Client: Our target is an EB domain-containing protein from Bursaphelenchus, possibly just one domain. What is the site like?

Consultant: It is largely aromatic and aliphatic, assembled from strands, loops and helices. Every structure here is a model, and every verdict on binding comes from a computed assessment of the interface, not a measurement.

Client: Here is the target: MQKLLLLYSAFLCRVWSVWYINQPVQTIIKENCLYECDTTIDCPNGLSCFQASQNSKGCCLNILKPNQTGCFLDEQCTRACSTSYCKKNDDTIGRCACRPGFNFLFGKCWKDCPYFASRKVQMDAVDEDETQCLLNSNDLDFELIGSNRWRRSLEYC

And the starting 67-residue minibinder: SEKMERFELLKRILKKLKKAEVKVKQRIEKGEGDKEELEEEAKELEEDADIVADEGIKIMEEIIAEQ

Predicted starting complex, target first:
């Protein structure tokens, strides 16, 4: 009985892995690709080659910055900003969003909001895992600039 | 408009950053404090001002394009 459960679990893990690796990316490429490619050199200017696997043709797609729409693949977002991903809310086409724990400001994903801004949950987010930085000109940190207590927190992509 | 309000806010932030940069540079000239720390701070303030200024330019370009 224990050996049968272990074999069943290993089979399910294998089926799940194949499903995740092959189906979503290959389907998106097949249905939405105008220009196939092996490398980015094969693509029109402004497009880059995205491949599901080394053994398949890639697709020429654009690289997208945080908050830009039109992504099918996470890699379209992460090539511009490694802390972003393609957020799809029941749609095939997504928007590049900052991963949880990162904050959107000025087309970038910030680890911590800059001292001239503060964290806010985005009102248009489907869930509360998206945050942004709200600009604030009245921050007391401006009065501390030039003192030993001022801290710069500018880690972004 | 919301974009114009955001542009005015960015201008205020930029003004404060440039004032702080000037104060740090004046301390360097007077030989007050640790020169290497103040030079790094001045460089960081200049970089921060560039980020804010670039965003202000983008917003102004969008405002003009909507006219």
């Amino acid at each position: 009985m224990q050996k049968l459960l272990l074999l069943y679990s290993a089979f399910l893990c294998r089926v799940w892995s194949v499903w995740y690796i092959n189906q979503p990316v290959q389907t998106i490429i097949k249905e939405n690709c105008l220009y196939e490619c092996d490398t980015t050199i094969d693509c029109p200017n402004g497009l880059s080659c995205f491949q599901a696997s080394q053994n398949s043709k890639g697709c020429c797609l654009n690289i997208l910055k945080p908050n830009q729409t039109g992504c099918f693949l996470d890699e379209q977002c992460t090539r511009a900003c490694s802390t972003s991903y393609c957020k799809k809310n029941d749609d095939t086409i997504g928007r590049c969003a900052c991963r949880p724990g990162f904050n959107f400001l000025f087309g970038k994903c910030w680890k911590d909001c800059p001292y001239f801004a503060s964290r806010k949950v985005q009102m248009d987010a489907v869930d509360e895992d998206e945050t942004q930085c709200l600009l604030n000109s009245n921050d007391l940190d401006f009065e501390l600039i030039g003192s030993n207590r001022w801290r710069r927190s500018l880690e972004y992509c | 408009s919301e974009k114009m309000e955001r542009f005015e806010l960015l201008k205020r932030i930029l003004k404060k950053l440039k004032k702080a940069e000037v104060k740090v540079k004046q301390r360097i000239e007077k030989g007050e404090g640790d020169k290497e720390e103040l030079e790094e701070e001045a460089k960081e303030l200049e970089e921060d001002a560039d980020i804010v200024a670039d965003e202000g330019i983008k917003i102004m370009e969008e405002i003009i394009a909507e006219q």

Edits always refer to the binder, and each trial builds on the current lead, initially this sequence. First comes Glu41 to Leu. In helix 2, Glu41 hydrogen-bonds to the backbone of target Gly146. Where does the variant land?

Consultant: Below the current lead, in the prediction. Leucine contacts target Gly146 and Trp150, but that apparently fails to repay the lost hydrogen bond and binder Glu44's lost contact with target Arg152.

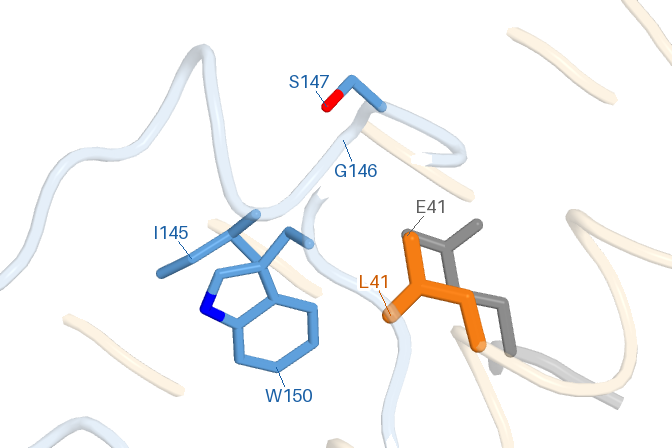
Glu41 to Leu, with the old side chain gray, the new one orange, and target residues including Gly146 and Trp150 blue. In every panel, a dashed line is a polar contact in that particular model; the text counts only contacts that most of the models share.

Client: Arg27, in helix 1, also hydrogen-bonds to target Gly146's backbone. Would Arg27 to His improve our hit?

Consultant: No, it is a predicted setback. Histidine only grazes target Ile145 and is probably too short to reach that backbone.

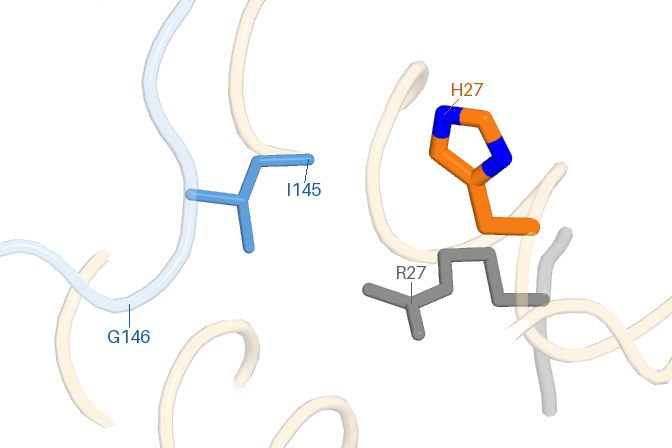
Arg27 to His, with target Ile145 and Gly146.

Client: Ile13, in helix 1, rests against target Phe116, Leu135 and Ser137. Is Ile13 to Val worse at binding?

Consultant: Yes, worse as modelled. Valine keeps target Phe116 and gains Phe142 but leaves Leu135 and Ser137, suggesting the smaller side chain fills this space less well.

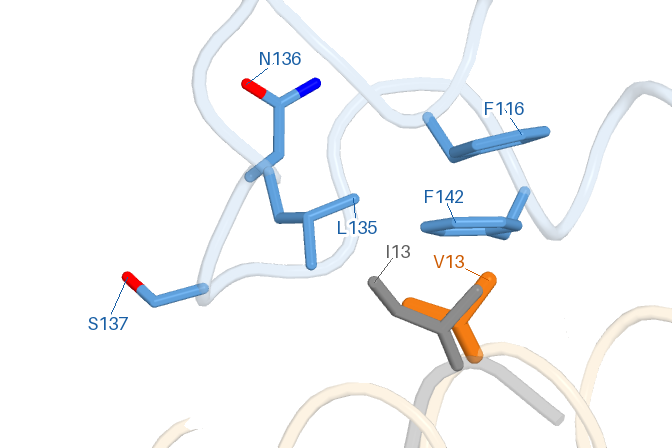
Ile13 to Val, with target Phe116, Leu135, Ser137 and Phe142.

Client: Leu10 contacts target Phe106 and Leu135, while Ile51 meets target Phe106, Trp110 and Tyr156. True or false: Leu10 to Val with Ile51 to Ser weakens binding.

Consultant: True, predicted binding becomes far weaker, and no reliable arrangement emerges. Both edits remove hydrophobic bulk around target Phe106, a plausible cause, though neither is isolated.

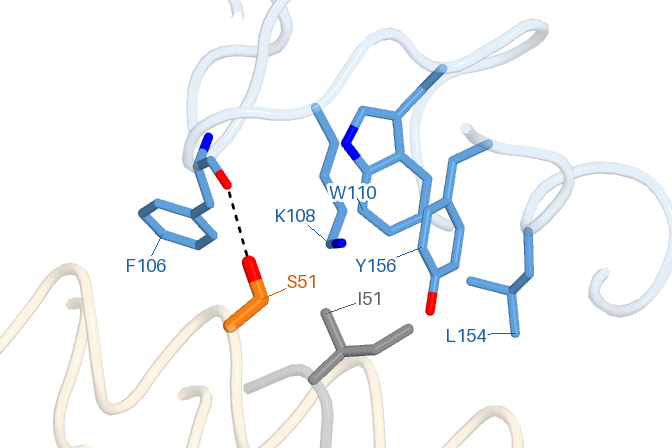
Ile51 to Ser, with target Phe106, Trp110 and Tyr156.

Client: Rate Ile13 to Leu with Glu41 to Leu, changing the residues beside target Phe116 and Gly146, respectively.

Consultant: Very harmful, by prediction. The binder's placement is too uncertain to read contacts. The drop exceeds that of Leu41 alone, hinting that side-chain shape matters at position 13.

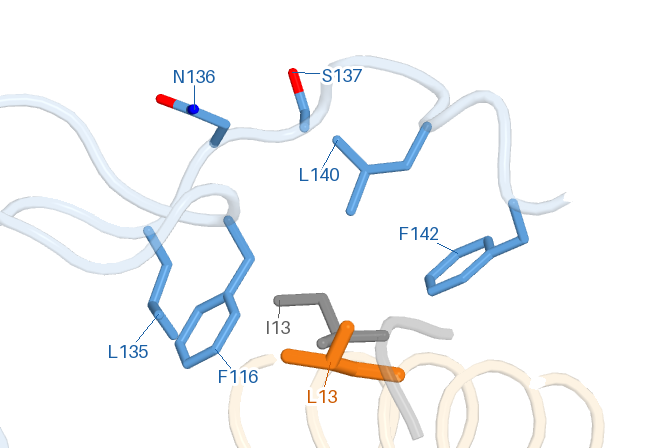
Ile13 to Leu, with target Phe116, Leu135 and Phe142.

Client: Does Leu10 to Asn improve complementarity where the leucine meets target Phe106 and Leu135?

Consultant: No, computed binding worsens sharply, leaving no trustworthy docking. A polar amide probably suits that oily patch poorly, since it gives up water without finding hydrogen-bond partners.

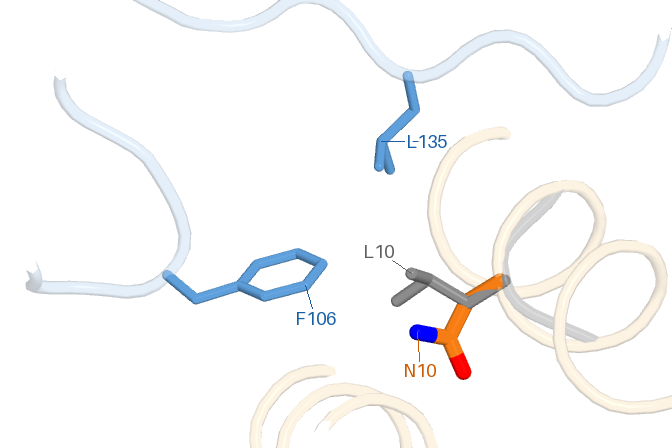
Leu10 to Asn, overlaid on the earlier design's pose, with target Phe106 and Leu135.

Client: Take Arg27 to Glu with Leu45 to Ile. The originals touch target Gly146 and Ile145, respectively. Where does this land?

Consultant: Below the current lead, as predicted. Neither replacement keeps a consistent target contact. Glutamate cannot donate arginine's hydrogen bond, and isoleucine branches differently from leucine; either could contribute.

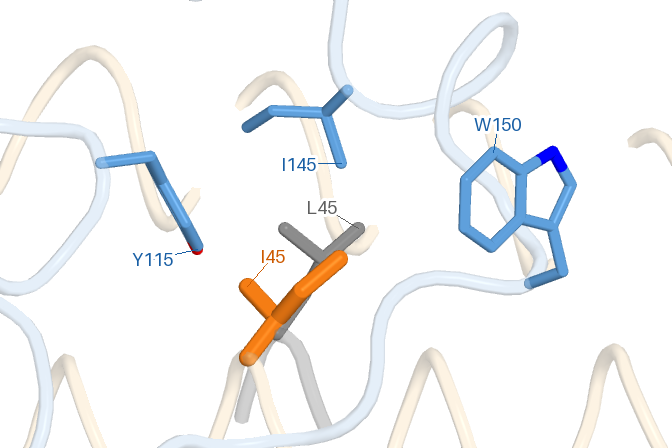
Leu45 to Ile, with target Tyr115, Ile145 and Trp150.

Client: Ile13 lies against target Phe116, and Glu55 against target Phe106. Would Ile13 to Val with Glu55 to Gln be an upgrade?

Consultant: No, a large setback is predicted. It exceeds that of Val13 alone, so the edit at 55 may add harm, but without a dependable structure the reason is unclear.

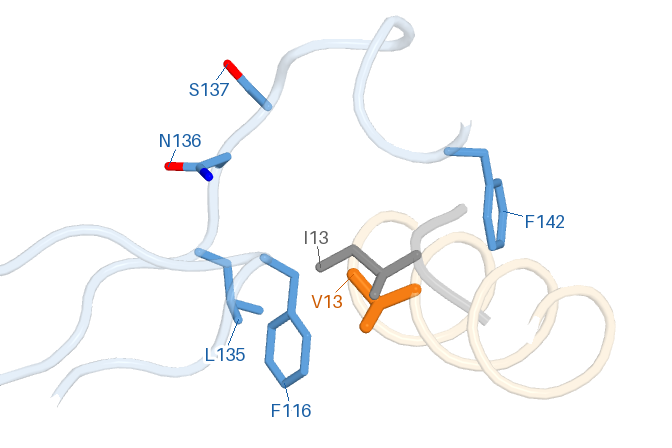
Ile13 to Val, with target Phe116, Leu135 and Ser137.

Client: Next is Glu41 to Met with Asp48 to Leu. Glu41 bonds to target Gly146. Asp48, also in helix 2, hydrogen-bonds to target Tyr115, touches Leu154 and forms a salt bridge with Arg152. Is this variant worse?

Consultant: No, it is predicted to be far better, and becomes the current lead. The binder shifts: Met41 meets target Ile145 and Trp150, while Leu48 nestles among target Trp110, Pro114, Phe116 and Leu154. Binder Glu47 gains a hydrogen bond to target Tyr156. Burying nonpolar side chains here probably outweighs the lost polar bonds, though the credit belongs to the pair.

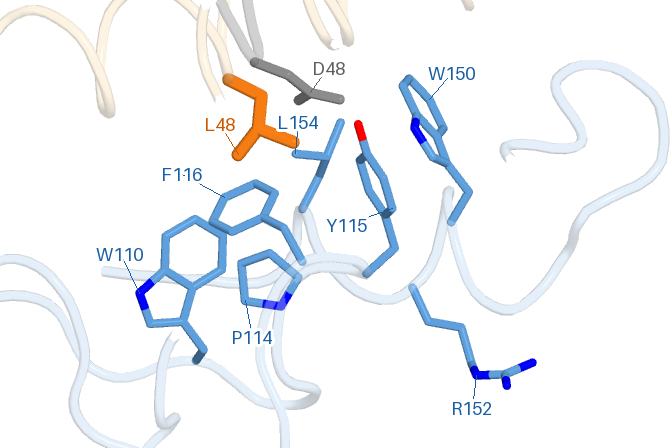
Asp48 to Leu, with target Trp110, Tyr115, Phe116, Arg152 and Leu154.

Client: In this lead, Ile13 contacts target Phe116 and Leu135, and Leu45 contacts target Trp150. True or false: Ile13 to Phe with Leu45 to Tyr weakens binding.

Consultant: True, it is expected to be much weaker. Phe13 additionally reaches target Phe106, Leu140 and Phe142, but Tyr45 merely brushes target Ile145, and Met41 loses target Trp150. The larger rings may disturb neighbouring packing.

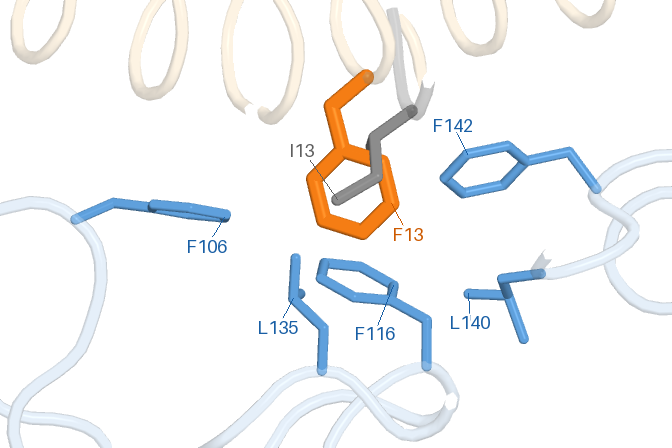
Ile13 to Phe, with target Phe106, Phe116, Leu135, Leu140 and Phe142.

Client: Rate Glu47 to Ile, replacing that hydrogen-bond partner of target Tyr156.

Consultant: Neutral, by prediction, so it is not kept. Isoleucine leans on target Leu154 instead, perhaps offsetting the lost bond.

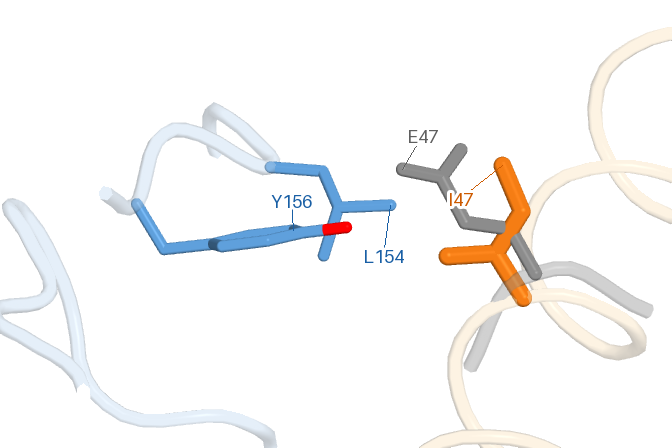
Glu47 to Ile, with target Leu154 and Tyr156.

Client: Leu9, in helix 1, touches target Leu135 and Ser137. Does Leu9 to Met improve complementarity?

Consultant: No, modelled binding is essentially unchanged. Methionine retains target Leu135, apparently doing much the same job.

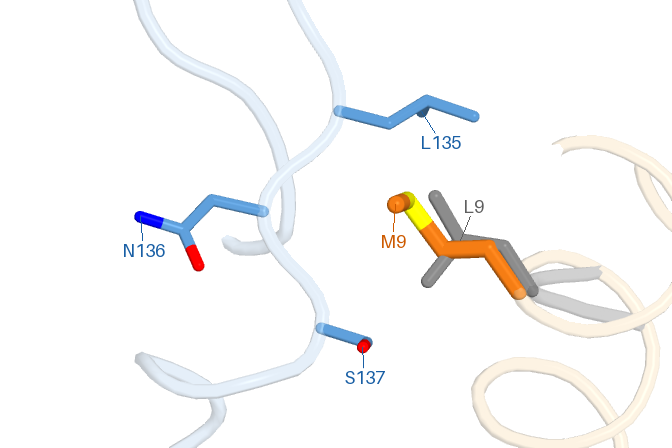
Leu9 to Met, with target Leu135, Asn136 and Ser137.

Client: And where does Leu9 to His land, starting from those same contacts?

Consultant: On par with the current lead in the prediction, so Leu9 stays. Histidine keeps target Leu135 and hydrogen-bonds to Asn136's backbone. This position seems tolerant of different chemistries.

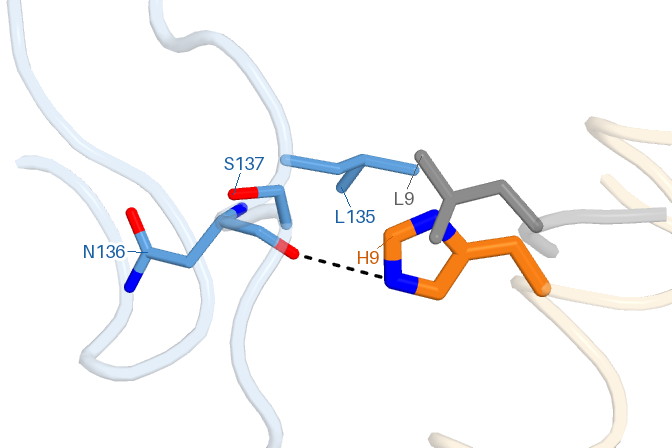
Leu9 to His, with target Leu135, Asn136 and Ser137.

Client: Leu17 sits against target Tyr115, and Val52 against target Phe116. Would Leu17 to Val with Val52 to Tyr improve our hit?

Consultant: No, it is a computed setback. Both replacements touch target Phe116, and Tyr52 adds target Phe106 and a hydrogen bond to Tyr115's backbone. However, binder Leu10, Ile13 and Met41 each lose packing, which may outweigh those gains.

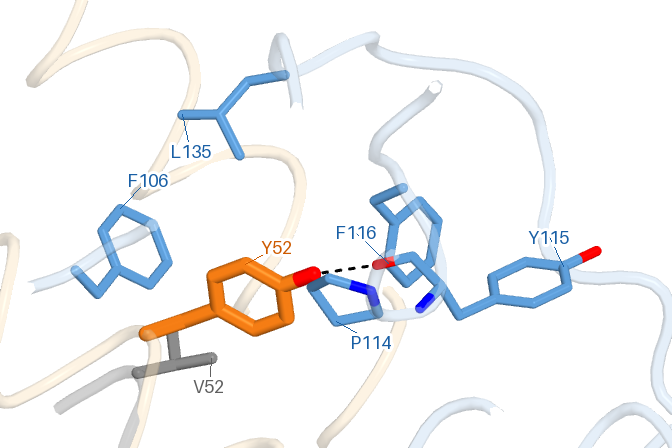
Val52 to Tyr, with target Phe106, Tyr115 and Phe116.

Client: Arg6 touches target Leu135, and Leu48 occupies the patch around target Trp110 and Phe116. Is Arg6 to Met with Leu48 to Phe worse?

Consultant: Yes, predicted binding is worse. Met6 retains target Leu135, and Phe48 extends to target Trp150 and Ser153, yet Leu10 loses target Leu135. The ring may alter how the helices sit, but the edits are not separated.

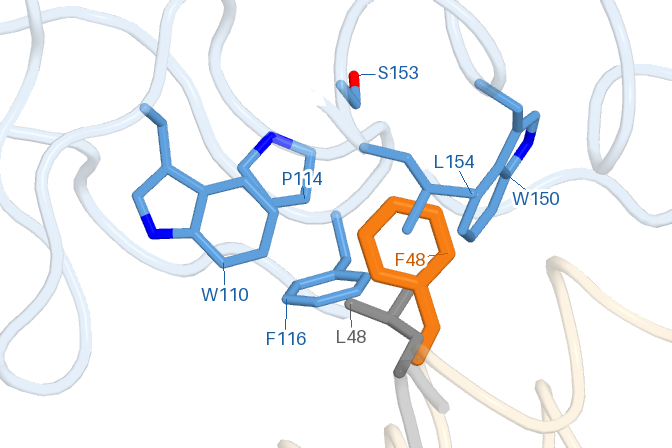
Leu48 to Phe, with target Trp110, Phe116, Trp150 and Leu154.

Client: Ile13 and Val52 both contact target Phe116. True or false: Ile13 to Asn with Val52 to Tyr weakens binding.

Consultant: True, greatly so in the model. Asn13 turns to target Asp139 and Leu140, bonding to the latter's backbone, while Tyr52 touches target Phe116 and Leu140. Binder Leu48 loses target Trp110 and Leu154, suggesting a disrupted hydrophobic centre.

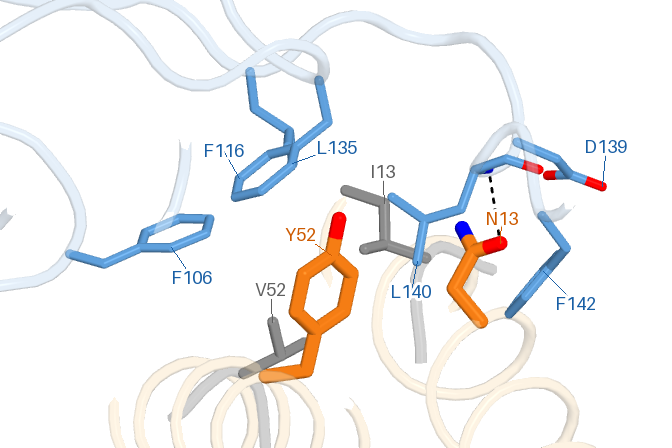
Ile13 to Asn and Val52 to Tyr, with target Phe116, Asp139 and Leu140.

Client: Arg12, in helix 1, only skims target Ser137. How would you rate Arg12 to Gln?

Consultant: Most likely neutral, the prediction says, and the lead stands. Glutamine skims the same residue, so neither side chain seems to contribute much.

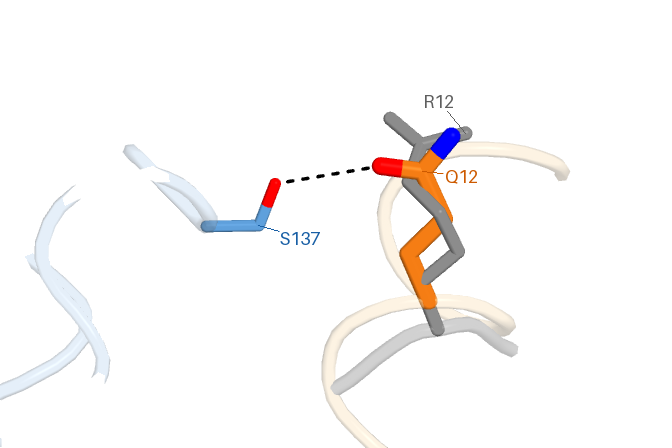
Arg12 to Gln, with target Ser137.

Client: Met41 contacts target Ile145 and Trp150, while Lys43 has no regular target partner. Does Met41 to Arg with Lys43 to Glu improve complementarity?

Consultant: No, expected binding hardly moves, and neither edit is kept. Glu43 stays off the target. Arg41 hydrogen-bonds to target Trp150's backbone and lies against Arg151, where like-charge repulsion may cancel the gain.

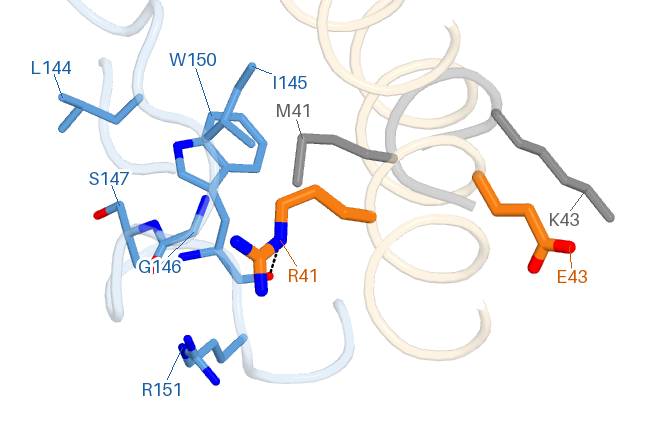
Met41 to Arg and Lys43 to Glu, with target Ile145, Trp150 and Arg151.

Client: Lys16, in helix 1, now just grazes target Leu140. Where does Lys16 to Asn land?

Consultant: Above the current lead, by prediction, so it takes over. Asparagine lightly touches target Tyr115, Asp139 and Leu140. Binder Lys23 gains target Phe142, while Ile13 loses target Leu135. These small changes do not clearly explain the improvement.

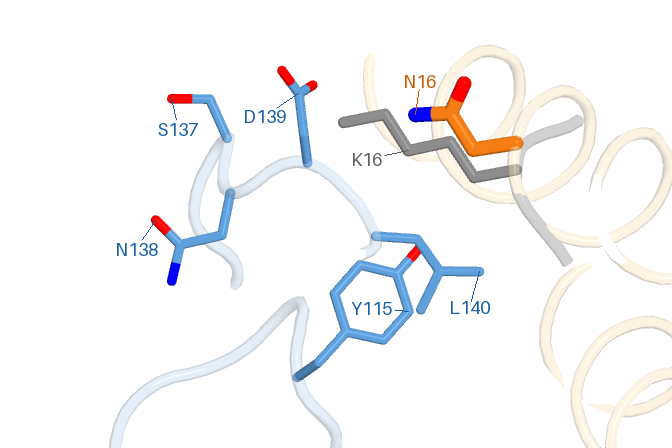
Lys16 to Asn, with target Tyr115, Asp139 and Leu140.

Client: Which design comes out best overall?

Consultant: The one carrying Lys16 to Asn, Glu41 to Met and Asp48 to Leu. Its interface is confidently modelled, and its predicted binding is far better than the start's.

Its sequence is: SEKMERFELLKRILKNLKKAEVKVKQRIEKGEGDKEELEEMAKELEELADIVADEGIKIMEEIIAEQ

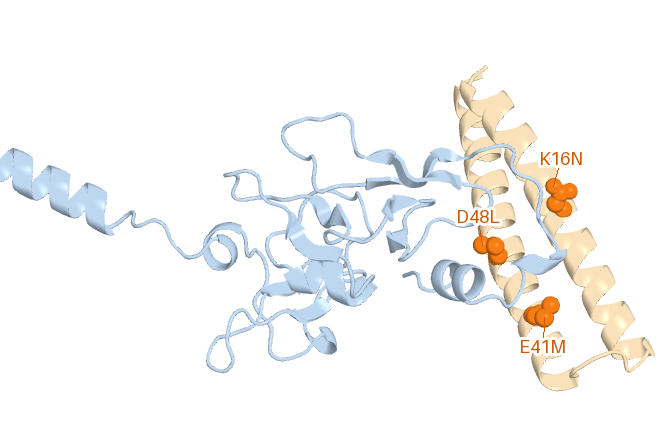
The final complex, with the target pale blue, the binder pale orange, and side chains differing from the start as orange spheres.

Client: So what does this target want from a binder?

Consultant: The predictions favor medium-sized aliphatic side chains against its aromatic surface. On helix 2, Leu48 meets target Trp110, Phe116, Trp150 and Leu154, while Ile51 covers target Phe106, Trp110 and Tyr156. Val52 meets target Phe116, and Met41 and Leu45 lie on target Ile145. On helix 1, Leu10, Ile13 and Leu17 face target Phe106, Phe116 and Tyr115, respectively.

They also favor Met41 and Leu48 together over the acidic originals, asparagine over lysine at 16, and, in the starting arrangement, arginine at 27. Positions 9, 12 and 47 tolerate the edits tried. They disfavor asparagine at 10 and every tested departure from isoleucine at 13. Serine at 51 and aromatic rings at 45, 48 or 52 also look best avoided, though that evidence comes from paired edits. Extra contacts at one position are worth little in these models when the surrounding packing is lost.